Substitutions in a nanobody against a Conidiobolus coronatus C2 domain-containing protein

The target is a C2 domain-containing protein from Conidiobolus coronatus.

Target sequence: MTKILVDVIAARNLKGEDGLLGKNDPYLQLKVGNMLTGQKHKTKTHKNVGSQVDFGESFEFDVHENDDLKVRLYDDDTIMDDKIGEAKIPLRGLFEHGQLQSWFPLGEGSKCNGEVLLNIHT

Starting nanobody, numbered sequentially along the chain: QVQLVESGGGLVQAGGSLRLSCAASGSISSFNWVGWYRQAPGKQREVVATSTSGYTPYYADSVKGRFTISRDNDKNTVDLQMNNLKPEDTADYYCRALKRGSSSTSDSYWGQGTQVTVSS

This is the structural model for those sequences.
């Protein structure tokens, strides 16, 4: 187990589910591990943001080299949260290069609903 | 309690350079993560550059190769060197810092901003 930090910096190019003026209340959920040893963190919800949001939060995880970081961006609704998009980020590159820093797409191809800027390091 | 104060903004001709400084009232070494943001009139604030101690900085695509973020432990500042400035770089620039081990934006600190105007 190695301790890592995930800096959640920003999101961009966010698509609204139904186009209600492009306003969302996004938060990011981050998970590592299986259902027996799983770790979960959530950012604060950012109210009434358009296609981009500034997070500025950092979370610790205890990981193995072959773990994935799973992230999901949600629109926080008073009735039911809607998933905007998700990404699965293999952590092997982190152990090879010491850092993963990129805009990670939330979805593939035409299903991509935006991007999240993460800085992942030890 | 930490306070951040930006300086170095002003009016500059396109193609010129400015160096912004963000002075901290506490030790800058206590911040794992620091960043420069900007907000142009009528637009949302956006991240321009970030520095994580001991790691490669992030730069927005629009400023890559022109801007450099650095830490100056002697002056206790986080600086943004801005070269080859363009009119679209006109904005209020803000410094932000996050203490090591923080998991909440309530633990991040913002400066009050410094204005940069780039004339053609």
């Amino acid at each position: 187990m190695t301790k890592i930090l995930v800096d959640v910096i920003a999101a961009r190019n966010l698509k609204g589910e139904d186009g209600l003026l492009g306003k969302n209340d996004p938060y990011l959920q981050l998970k590592v591990g299986n259902m027996l040893t799983g770790q979960k963190h959530k950012t604060k919800t950012h109210k009434n943001v358009g296609s981009q949001v500034d997070f500025g939060e950092s979370f610790e995880f205890d990981v193995h080299e072959n773990d994935d970081l799973k992230v999901r961006l949600y629109d926080d609704d008073t009735i039911m949260d809607d998933k905007i998009g998700e990404a699965k980020i293999p952590l092997r590159g982190l152990f090879e290069h010491g850092q993963l820093q990129s805009w990670f797409p939330l979805g593939e191809g035409s299903k991509c609903n935006g991007e999240v800027l993460l800085n992942i390091h030890t | 309690q930490v306070q951040l104060v930006e300086s170095g903004g002003g009016l500059v001709q396109a193609g010129g350079s400015l160096r912004l400084s963000c002075a901290a009232s506490g030790s800058i070494s206590s911040f794992n993560w620091v960043g420069w943001y900007r907000q142009a009139p009528g637009k949302q604030r956006e991240v321009v550059a970030t520095s994580t101690s001991g790691y490669t900085p992030y730069y927005a695509d629009s400023v890559k190769g022109r801007f450099t973020i650095s830490r100056d432990n002697d002056k206790n500042t986080v600086d943004l060197q801005m070269n080859n400035l363009k009119p679209e770089d006109t904005a209020d620039y803000y410094c932000r810092a996050l203490k090591r081990g923080s998991s909440s934006t309530s633990d991040s600190y913002w400066g009050q901003g410094t204005q940069v105007t780039v004339s053609s």

All structures and binding effects here are model predictions, and experiments might show something different.

Suppose we might order the binder's Y55->G variant: does it bind better or worse than the starting design? Worse; predicted binding drops. In CDR2, the tyrosine rests against target Q99 and H121 and hydrogen-bonds to T122. Glycine only grazes Q99, and neighbouring binder contacts also disappear, which suggests that this position needs a side chain with reach.

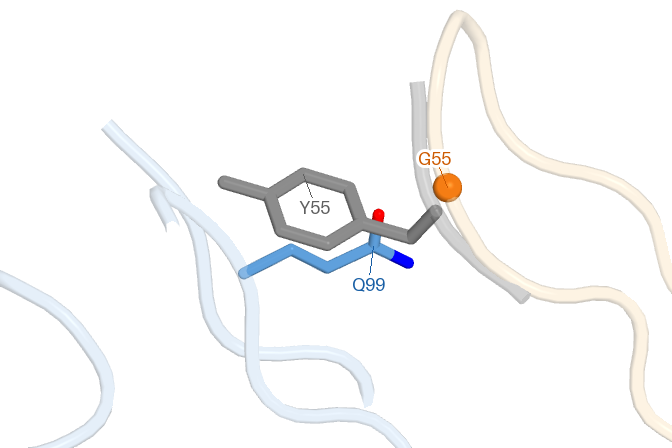
Binder Y55->G beside target Q99, with the old binder laid onto the new pose, the old residue gray, the new orange and the target blue. Only one of the repeated predictions is pictured each time, with dashes for its possible hydrogen bonds; a bond that most other predictions lack is treated as absent in the text.

Does T56->G favour binding or disfavour it? The prediction disfavours it. This CDR2 residue hydrogen-bonds to target Q99 and Q101 through its backbone. With glycine, both it and binder P57 lose their bonds to Q101, although binder T50 gains one. Glycine's flexibility may let the backbone slip out of alignment.

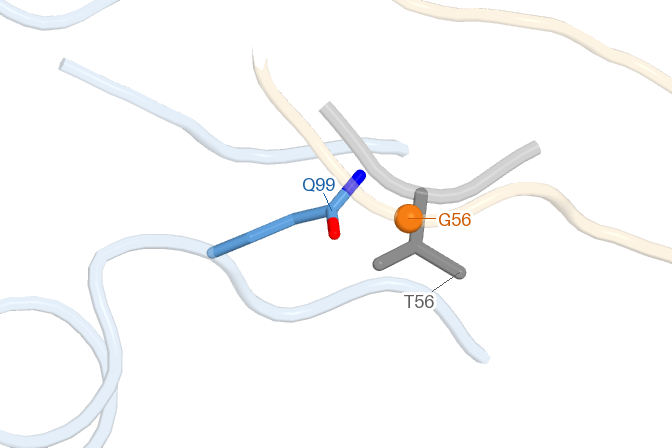
Binder T56->G beside target Q99.

What does Y55->R do to affinity for the target? It raises predicted affinity, and this variant becomes the running best. Arginine keeps the contact with target Q99 and the hydrogen bonds to T122, though it no longer lies against H121 in this model. Elsewhere, binder R100 meets target L5. A long, flexible hydrogen-bond donor may suit this end of the target chain, but the contacts do not clearly explain the gain.

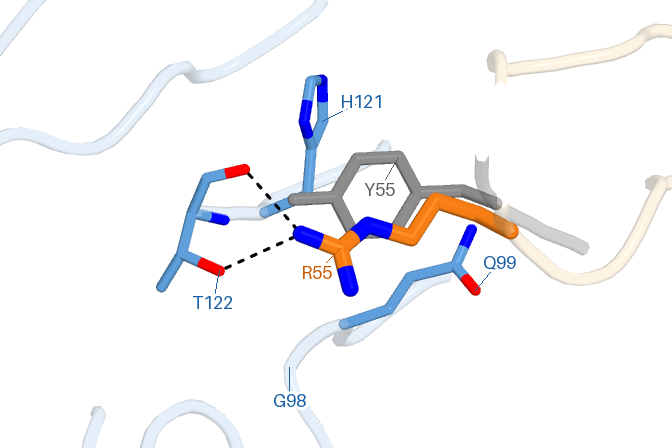
Binder Y55->R with target G98, Q99, H121 and T122.

What is N32->S likely to do to binding? Likely nothing: the prediction is about the same, and N32 stays. In CDR1, asparagine only brushes target L5, D7 and H121, and serine is similarly marginal beside L5, D7 and S58. Binder R100 loses its packing against target L5 at no evident cost.

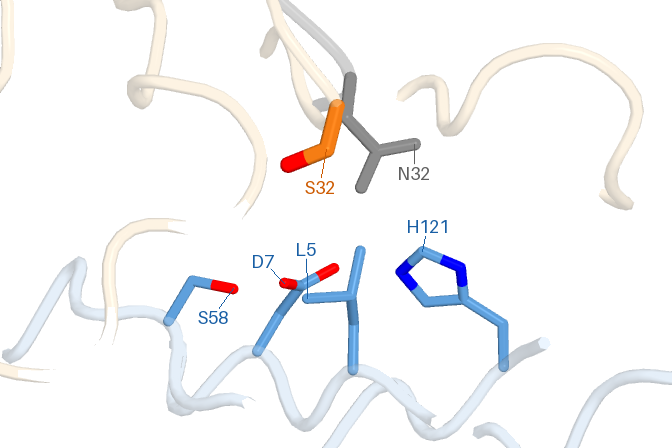
Binder N32->S with target L5, D7, S58 and H121.

Would the T52->I variant bind better or worse than the running best? Far worse, by prediction. The CDR2 threonine hydrogen-bonds to target N119 and sits against H121, whereas isoleucine merely leans on N119. A backbone bond from binder R45 to target Q52 also goes. This polar patch probably needs the hydroxyl that isoleucine lacks.

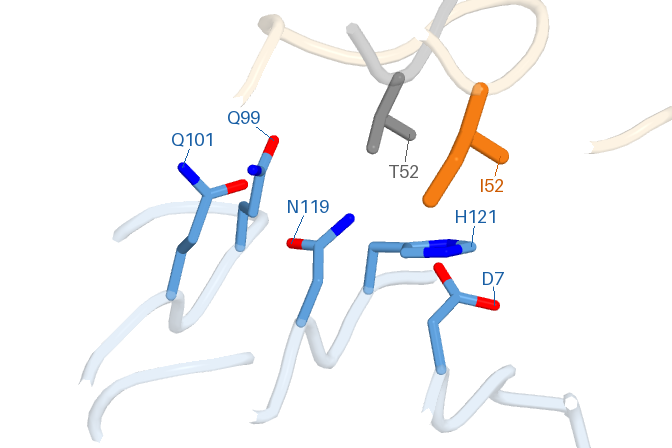
Binder T52->I with target D7, Q99, Q101, N119 and H121.

Is binding favoured or disfavoured by L98->Y? Disfavoured, according to the model. The CDR3 leucine lies across target G56, E57 and S58, and tyrosine retains only G56 and E57. Its broad, rigid ring may fit this stretch of strand less comfortably.

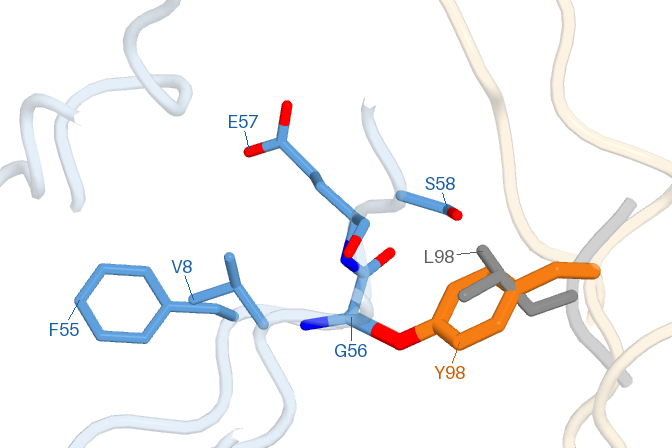
Binder L98->Y with target V8, F55, G56, E57 and S58.

How does P57->A affect affinity? It lowers predicted affinity sharply. Both residues make only slight contact with target Q101, but the surrounding CDR2 contacts change. Binder T52 loses its hydrogen bond to target N119, and binder R55 its packing against target Q99. New bonds, including one from binder N32 to target S58, do not compensate. Proline's rigid ring probably helps hold its neighbours in place.

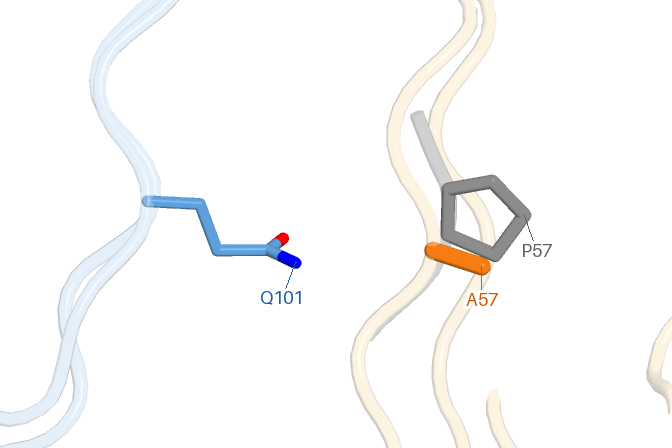
Binder P57->A beside target Q101.

What is the likely effect of S106->I? It is expected to diminish binding greatly. The CDR3 serine sits against target E57, while isoleucine meets S58 instead. A small polar group is plausibly a better neighbour for the charged glutamate than a branched hydrocarbon.

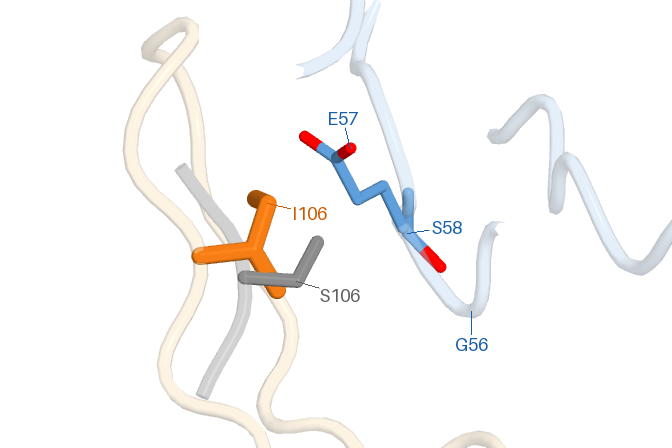
Binder S106->I with target G56, E57 and S58.

If we order the S104->W variant, should we expect better or worse binding than from the running best? Much worse; computed binding drops steeply. The CDR3 serine skims target K42, E57 and F59, and tryptophan, for all its size, only skims S58 and F59. Binder Y58 also loses its packing against target W103, so the bulky ring may disturb the pose without finding a pocket.

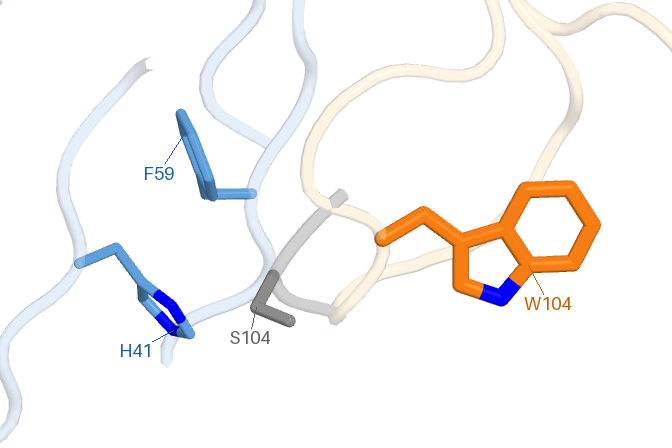
Binder S104->W with target H41 and F59.

Does R96->P favour binding or disfavour it? It strongly disfavours predicted binding. At the base of CDR3, arginine forms a salt bridge with target D54, hydrogen-bonds to the F55 backbone and rests on G56. With proline, the binder cannot be placed reliably on the target. Proline offers neither charge nor a hydrogen-bond donor, and may also distort the backbone.

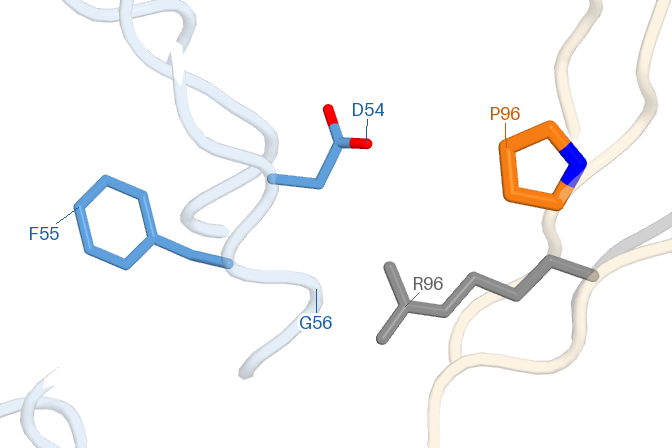
Binder R96->P with target D54, F55 and G56.

What does R96->N do to affinity? It lowers modelled affinity greatly, and again no trustworthy complex emerges. Asparagine can donate hydrogen bonds, but it is neutral and probably too short to replace arginine's contacts with target D54, F55 and G56. Together, the two variants suggest that the arginine side chain itself matters.

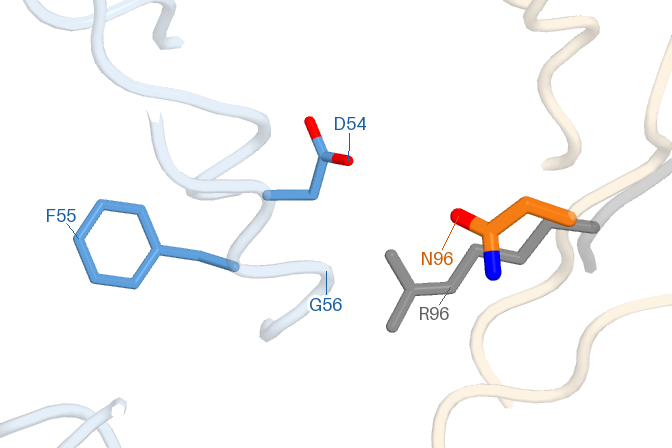
Binder R96->N with target D54, F55 and G56.

What is L98->I likely to do to binding? Enhance it, the model predicts, and I98 joins R55 in the running best. Leucine's contacts with target G56, E57 and S58 narrow to G56 alone, while binder N32 gains a hydrogen bond to target S58. Branching closer to the backbone may give a neater fit against the strand, even with less contact.

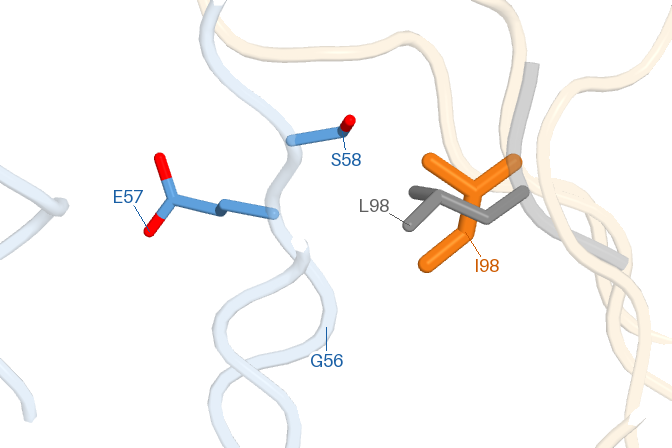
Binder L98->I with target G56, E57 and S58.

Does the R100->G variant bind better or worse than the running best? Far worse, as computed. The CDR3 arginine only grazes target L5 here, and glycine only grazes S58, while binder W110 gains contact with target D54. These changes do not explain so large a loss. Extra loop flexibility, or removal of positive charge near target E60, could contribute.

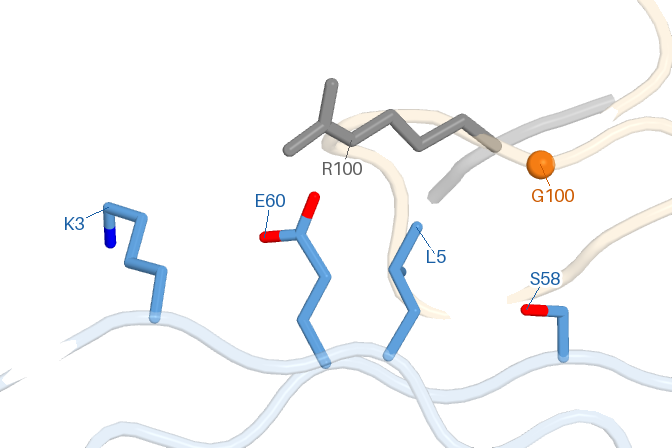
Binder R100->G with target K3, L5, S58 and E60.

Does T50->Y work for binding or against it? Against it, in the prediction. The CDR2 threonine rests on target I9. Tyrosine keeps that contact, reaches target N119 and hydrogen-bonds to Q101, so the contacts alone do not account for the decline. Fitting a large ring into this part of the interface may cost more than it returns.

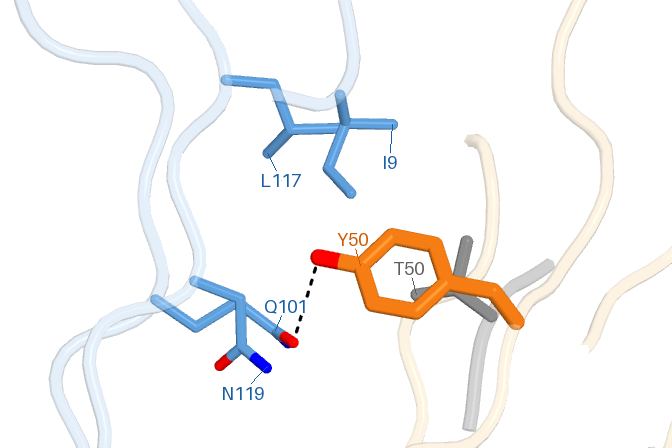
Binder T50->Y with target I9, Q101, L117 and N119.

What happens to affinity with I98->F? Predicted affinity falls a long way. Phenylalanine spreads from target G56 onto E57 and S58, but binder N32 loses its hydrogen bonds to target D7 and S58. Taken with the tyrosine variant, this suggests that aromatic rings fit poorly here.

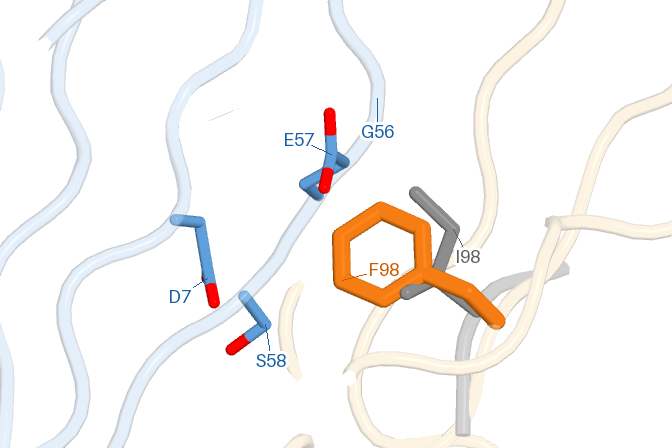
Binder I98->F with target D7, G56, E57 and S58.

How is G101->L likely to affect binding? It is predicted to enhance it, and L101 is carried into the running best. Neither residue keeps a stable contact with the target, so the effect seems indirect, perhaps through restricting the shape of CDR3. Binder I98 gains contact with target E57, and binder R100 with target S58 and E60. The gain comes even though binder N32 loses its bonds to target D7 and S58, and binder R96 its salt bridge to target D54.

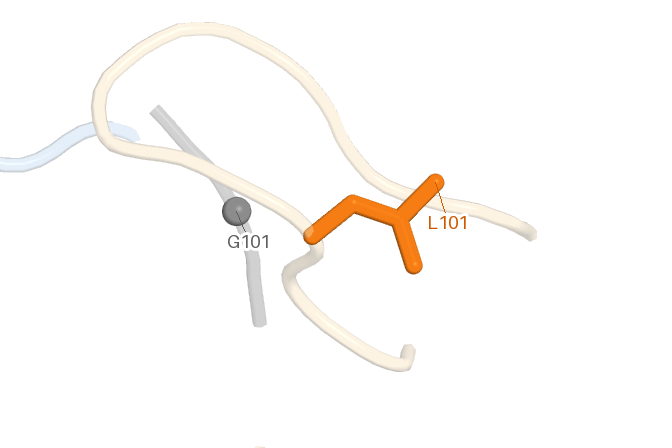
Binder G101->L, with the old binder laid onto the new pose and no target residue near enough to draw.

Would ordering the T56->S variant give us better or worse binding than the running best? Neither; predicted binding is about the same, and T56 stays. Serine preserves the backbone hydrogen bonds to target Q99 and Q101. Threonine's methyl group therefore seems dispensable, although the glycine variant argues for keeping a side chain.

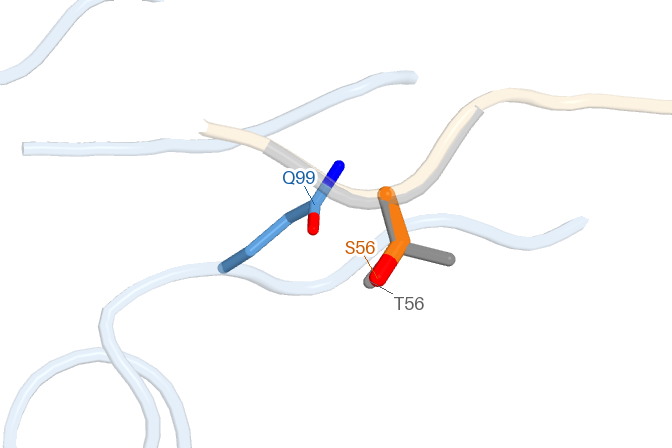
Binder T56->S beside target Q99.

Does I98->V favour binding or disfavour it? Neither, it seems from the prediction, so I98 stays. Both residues lie against target G56 and E57, and a new hydrogen bond from binder W33 to the target E57 backbone brings no clear benefit. Valine shares isoleucine's branching near the backbone, which may be what this position prefers.

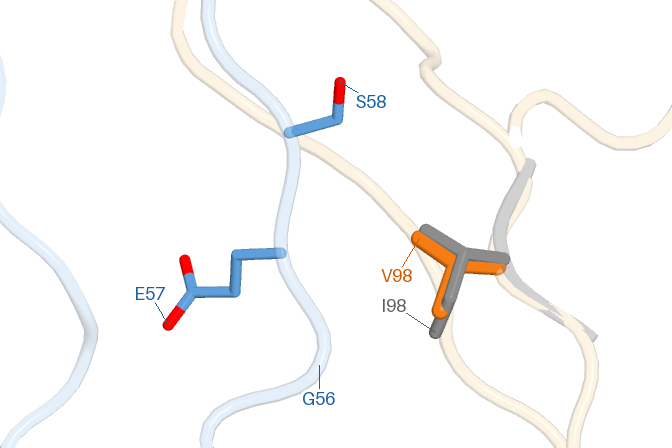
Binder I98->V with target G56, E57 and S58.

The overall best design carries Y55->R, L98->I and G101->L, and is predicted to bind far better than the start.

Its sequence: QVQLVESGGGLVQAGGSLRLSCAASGSISSFNWVGWYRQAPGKQREVVATSTSGRTPYYADSVKGRFTISRDNDKNTVDLQMNNLKPEDTADYYCRAIKRLSSSTSDSYWGQGTQVTVSS

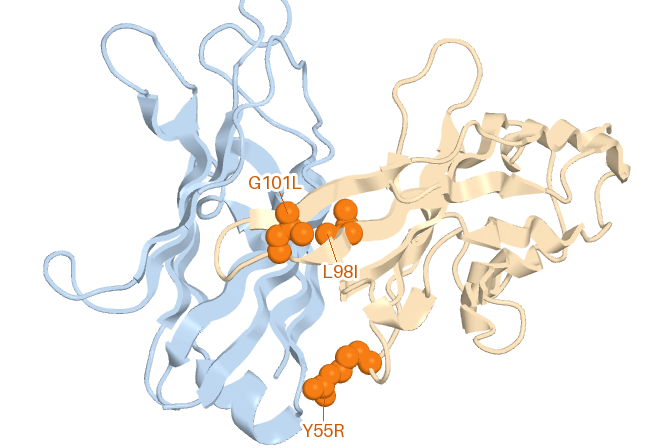
The whole final complex, with the target pale blue, the binder pale orange and the side chains changed from the start as orange spheres.

Against this target, the predictions favour an interface shared by CDR2 and CDR3. In CDR2, they favour arginine at 55 reaching target Q99 and T122, a small hydroxyl-bearing residue at 52 beside target D7 and N119, and a compact residue at 50 against target I9. Threonine or serine at 56 and proline at 57 appear to support the backbone bonds to target Q99 and Q101. Binder W33 and Y58 also provide contacts, but are untested.

In CDR3, the predictions favour arginine at 96 by the target F55 backbone, isoleucine or valine at 98 over target G56 and E57, and arginine at 100, which forms a salt bridge with target E60 in the final model. They also prefer leucine to glycine at 101, and serine to the bulky hydrophobic residues tried at 104 and 106. They disfavour glycine at binder positions 55, 56 and 100, aromatic rings at 50 and 98, isoleucine at 52, and the tested replacements of P57 and R96.